The target is a STAS domain protein from Streptomyces: MNADRYDYLDLVTTVDGSGVARIRLGGELDWETADDLTAAARSCLTADPPPRRLRLDCAGLTLCDSLGLAALLMIHRKAGETGTPLHLDNRPPLLDRLLELTGTAYLFATAEEAGGRMAAAEQAAATRPAPPPPPSS

The starting antibody Fv, with its heavy chain (HC) and light chain (LC) each numbered sequentially: VH: QVQLVQSGAEVKKPGASVKVSCKASGYTFTVYMINWMRQAPGQGLEWMGWILPMMGITKYADKFQGRVTFTLDTSISTAYMELSRLRSDDTAVYYCARLTVNIFALDYWGQGTLVTVSS VL: DVVMTQSPLSLPVTLGQPASISCRSSQSLLDPELPTYLHWYLQKPGQSPQLLIYKVSNRFSGVPDRFSGSGSGTDFTLKISRVEAEDVGVYYCMQADQLPMTFGQGTKLEIK

All structures and binding effects described here are computed predictions, not measurements.

## HC M33N and LC E33W

Computed against the starting design, HC M33N with LC E33W is strongly negative for binding. Beforehand, HC Met33 in CDR-H1 rests against target Thr102, and LC Glu33 in CDR-L1 against target Pro93. The variant cannot be placed reliably on the target, so its contacts are unknown and neither edit can be singled out. The starting sequence remains the working design.

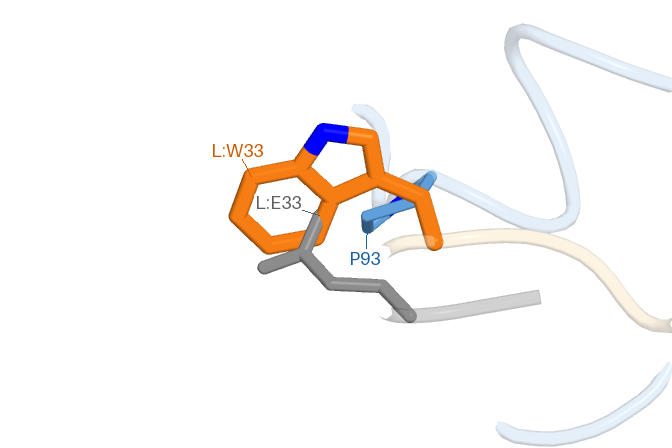
LC E33W near target Pro93, with the variant laid onto the earlier pose, the old side chain gray, the new one orange and the target blue. Each close-up shows one of several predicted models, with close polar atoms joined by dashes; only those that persist from model to model count as bonds in the text.

## LC D97W

Variant LC D97W is predicted to be affinity-enhancing. In CDR-L3, Asp97 forms a salt bridge and a backbone hydrogen bond with target Arg97. Tryptophan keeps only the hydrogen bond, which suggests that the charge pair is dispensable. Exposed salt bridges often contribute little because water competes for both charges, but no new contact explains the gain. The edit enters the working design.

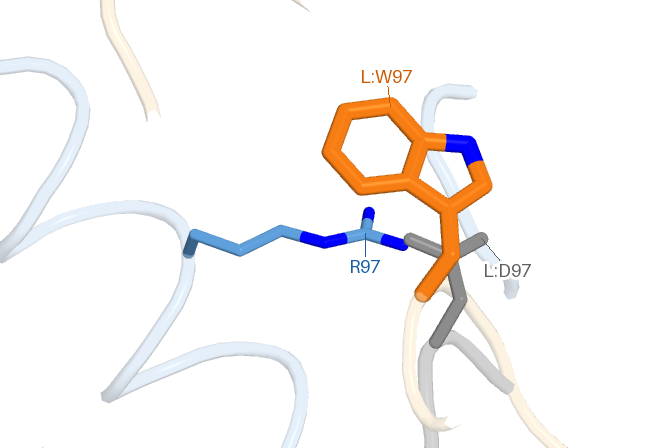
LC D97W beside target Arg97.

## HC I57L and HC T58L

With HC I57L and T58L, the binder's modelled hold on the target loosens sharply. In CDR-H2, Ile57 grazes target Thr102, Gly103, Thr104 and Tyr106, whereas leucine brushes only Thr104 and Tyr106. HC Thr58 has no lasting contact, and its replacement just reaches target Arg128. Elsewhere, HC Val31 loses its packing against target Ser66. Removing adjacent beta-branched side chains may disturb the loop's shape. Neither edit is kept.

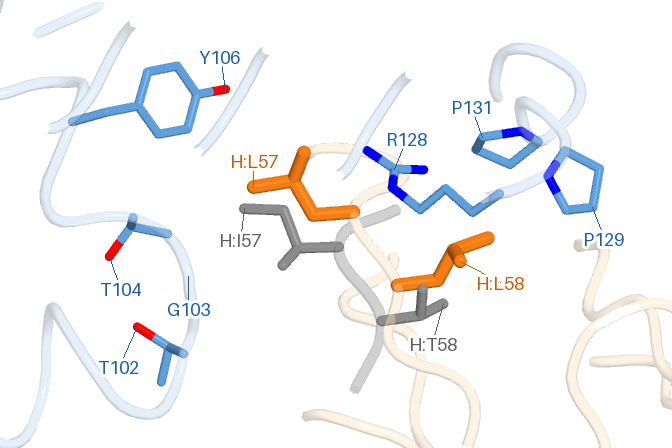
HC I57L and T58L with target Thr102, Gly103, Thr104, Tyr106, Arg128, Pro129 and Pro131.

## HC M33F and LC L30F

HC M33F with LC L30F is a predicted improvement on the working design. HC Phe33 meets target Thr102 as methionine did, while LC position 30 in CDR-L1 makes no stable target contact with either side chain. New packing appears elsewhere, between HC Trp50 and target Leu101 and between LC Pro35 and target Leu94. The rigid rings may help seat neighboring residues, though their separate contributions are unknown. Both edits carry forward.

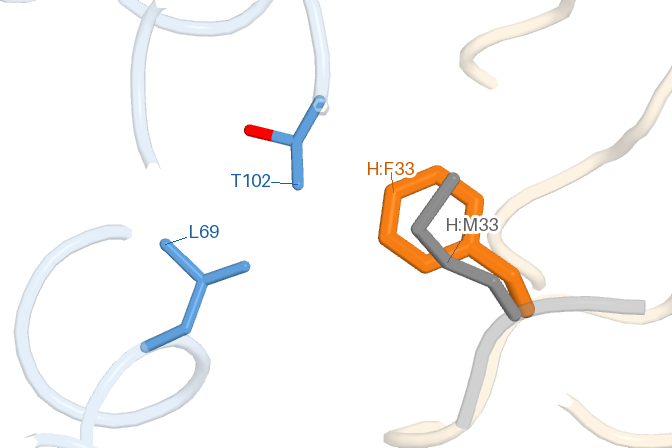
HC M33F with target Leu69 and Thr102.

## HC V101I and LC P35T

Relative to the working design, HC V101I with LC P35T computes as heavily negative for binding. HC Val101 in CDR-H3 nestles against target Asp65, Ser66 and Leu98, with a backbone hydrogen bond to Ser66, and LC Pro35 lies against target Leu94. No trustworthy placement emerges for the variant. Isoleucine might crowd a snug site, or losing proline might relax CDR-L1. Both edits are dropped.

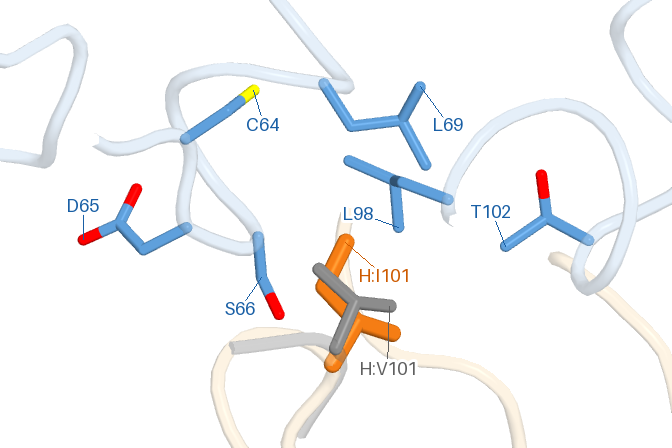
HC V101I, overlaid on the earlier pose, with target Cys64, Asp65, Ser66, Leu69, Leu98 and Thr102.

## HC Y32A and LC P35Y

The variant carrying HC Y32A and LC P35Y is predicted to lower affinity greatly. Alanine gives up the contact of HC Tyr32 with target Ser66, and LC Tyr35 fails to replace proline against target Leu94. HC Val31 also parts from target Ala70, and LC Leu34 from target Leu94. A new hydrogen bond from HC Asn102 to the backbone of target Ser66 apparently cannot offset this lost packing. The working design stands.

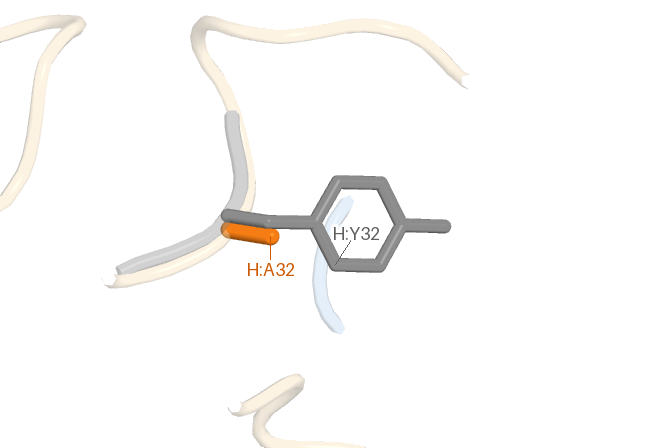
HC Y32A, with the old binder laid onto the new pose and no target residue close enough to draw.

## HC W50N and LC W97D

With HC W50N and LC W97D, the predicted grip on the target weakens severely. HC Trp50 in CDR-H2 covers target Leu101 and Thr102, but the small, polar asparagine engages neither. HC Phe104 loses target Thr102, and LC Pro35 loses target Leu94. LC Asp97 restores the salt bridge to target Arg97 but reverses an earlier gain, so both edits may contribute. Neither is retained.

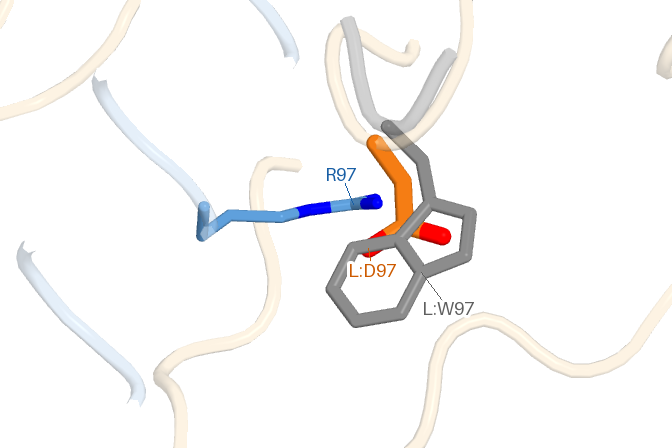
LC W97D beside target Arg97.

## HC W50L

HC W50L alone is a computed regression from the working design. Leucine only skims target Leu101, where tryptophan presses against both Leu101 and Thr102. The binder shifts, gaining a backbone hydrogen bond from HC Val31 to target Ser66 and packing from LC Trp97 and Leu99 to target Arg97 and Leu101, respectively. It also sheds contacts with target Ala70, Leu73 and Leu94. Hydrophobicity alone seems insufficient here without the broad ring, and HC Trp50 stays.

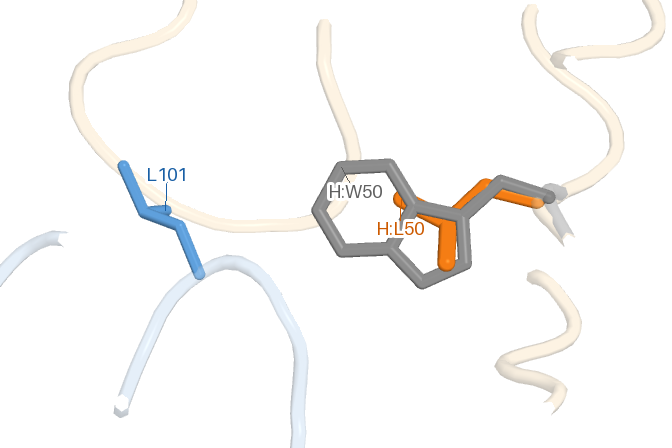
HC W50L near target Leu101, with the old binder laid onto the new pose.

## HC M55Q and LC Q98L

The computed effect of HC M55Q with LC Q98L is strongly negative for binding. In the working design, HC Met55 in CDR-H2 leans on target Leu73, and LC Gln98 in CDR-L3 lightly contacts target Arg97 and Leu101. The variant's pose is too uncertain for contacts to explain the loss. Both edits are set aside.

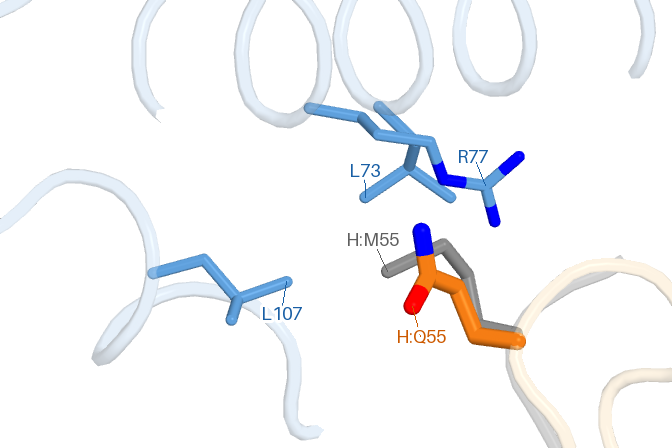
HC M55Q, overlaid on the earlier pose, with target Leu73, Arg77 and Leu107.

## HC Y32W and HC M54L

Variant HC Y32W plus M54L is modelled as affinity-lowering. HC Trp32 preserves the contact with target Ser66. In CDR-H2, Leu54 still meets target Ala70 and Met74, but lacks methionine's contact with Leu73 and the backbone hydrogen bond to Arg77. HC Phe33 gains target Leu69, while LC Pro35 loses target Leu94. Flexible methionine may follow this target helix better than branched leucine, though the larger ring at HC 32 could also matter. Neither edit is kept.

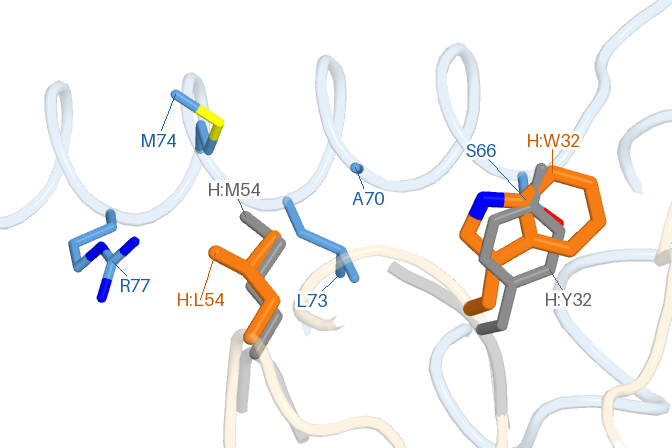
HC M54L and Y32W with target Ser66, Ala70, Leu73, Met74 and Arg77.

## HC M55E and HC N102D

With HC M55E and N102D, the binder's predicted hold tightens. HC Glu55 stays against target Leu73 and adds a salt bridge to target Arg77. In CDR-H3, Asp102 contacts target Asp65 as asparagine did, despite their like charges, and HC Met54 loses target Met74. The new charge pair is a plausible source of the gain, but no variant isolates it. Both edits join the working design.

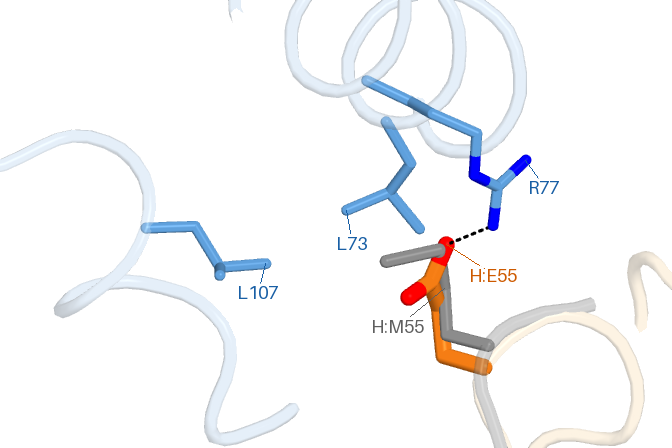
HC M55E with target Leu73, Arg77 and Leu107.

## HC V101N and LC W97E

HC V101N with LC W97E is a large predicted step back from the working design. HC Val101 sits among target Asp65, Ser66, Leu69 and Leu98, and LC Trp97 makes its backbone hydrogen bond to target Arg97. The variant has no dependable pose. A polar amide may suit the target's leucines poorly, and glutamate returns a negative charge to LC 97, where tryptophan outperforms aspartate. Both edits are discarded.

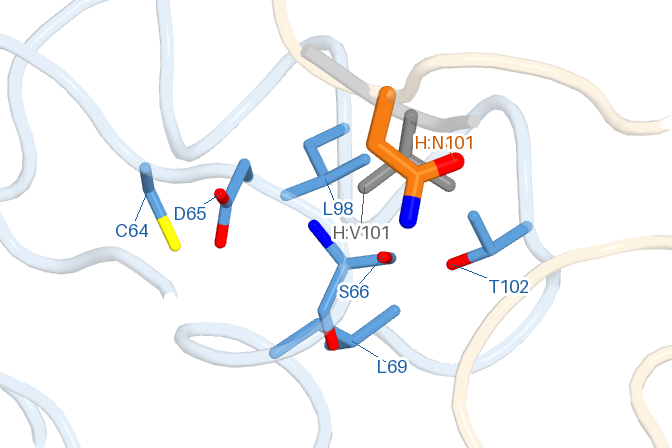
HC V101N with target Cys64, Asp65, Ser66, Leu69, Leu98 and Thr102.

## HC T100V and LC L99I

Computed against the working design, HC T100V with LC L99I is positive for binding. In CDR-H3, Val100 only brushes target Ser66, as threonine did. In CDR-L3, Ile99 turns a glancing contact with target Leu101 into firm packing, and LC Tyr37 now meets that residue too. Better coverage of this nonpolar side chain may explain the gain, although the edits are not tested separately. Both carry forward.

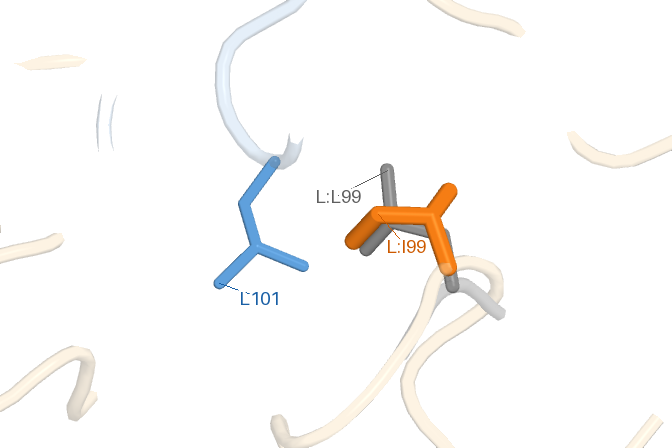
LC L99I beside target Leu101.

## HC F104W and LC E33Y

Variant HC F104W plus LC E33Y is predicted to be strongly affinity-lowering. HC Phe104 in CDR-H3 lies against target Leu98, Leu101 and Thr102, and tryptophan trades Thr102 for target Arg97. LC Tyr33 keeps glutamate's contact with target Pro93. The binder moves, separating HC Trp50 from target Thr102, HC Val101 from target Asp65 and LC Pro35 from target Leu94. The larger indole may force this shift, though the LC edit cannot be cleared. Neither is kept.

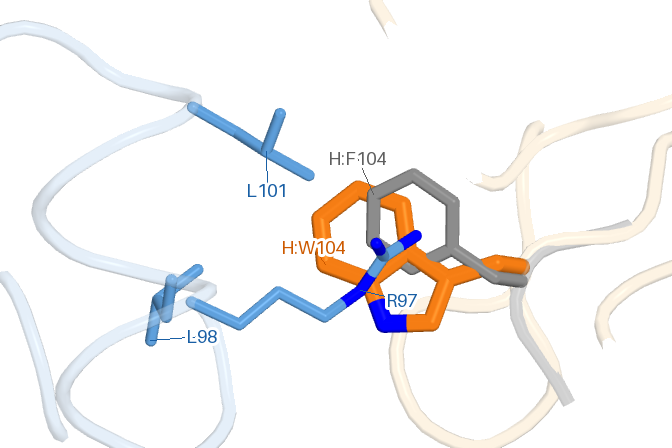
HC F104W with target Arg97, Leu98 and Leu101, the old binder laid onto the new pose.

## What the predictions favor

The best design combines HC M33F, M55E, T100V and N102D with LC L30F, D97W and L99I. It is predicted to bind far better than the start, with a confidently modelled interface.

Its sequence: VH: QVQLVQSGAEVKKPGASVKVSCKASGYTFTVYFINWMRQAPGQGLEWMGWILPMEGITKYADKFQGRVTFTLDTSISTAYMELSRLRSDDTAVYYCARLVVDIFALDYWGQGTLVTVSS VL: DVVMTQSPLSLPVTLGQPASISCRSSQSLFDPELPTYLHWYLQKPGQSPQLLIYKVSNRFSGVPDRFSGSGSGTDFTLKISRVEAEDVGVYYCMQAWQIPMTFGQGTKLEIK

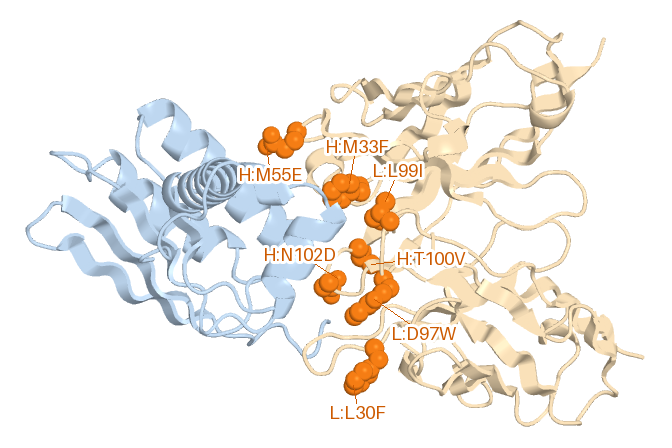
The whole final complex, with the target pale blue, the binder pale orange and side chains that differ from the start as orange spheres.

The predictions favor close nonpolar packing along the target helix from Pro93 to Thr102. Aromatic HC Phe33, Trp50 and Phe104, joined by LC Tyr37 and branched LC Ile99, cover the patch formed by target Leu98, Leu101 and Thr102. LC Glu33, Leu34 and Pro35 meet target Pro93 and Leu94. At LC 97, tryptophan is preferred to aspartate even at the cost of a salt bridge.

Around target Asp65 and Ser66, the favored design keeps compact HC Val101 with its backbone hydrogen bond, alongside HC Asp102 and aromatic HC Tyr32. HC Val31 and flexible HC Met54 follow the adjoining target helix, and acidic HC Glu55 pairs with target Arg77.

The clearest edit to avoid is HC W50L, which lowers predicted binding on its own. Paired edits give less certain warnings against neutral amides at HC 33, 50, 55 and 101, extra bulk at HC 101 and 104, leucine at HC 54, 57 and 58 or LC 98, aromatics at LC 33, and replacing HC Tyr32 or LC Pro35.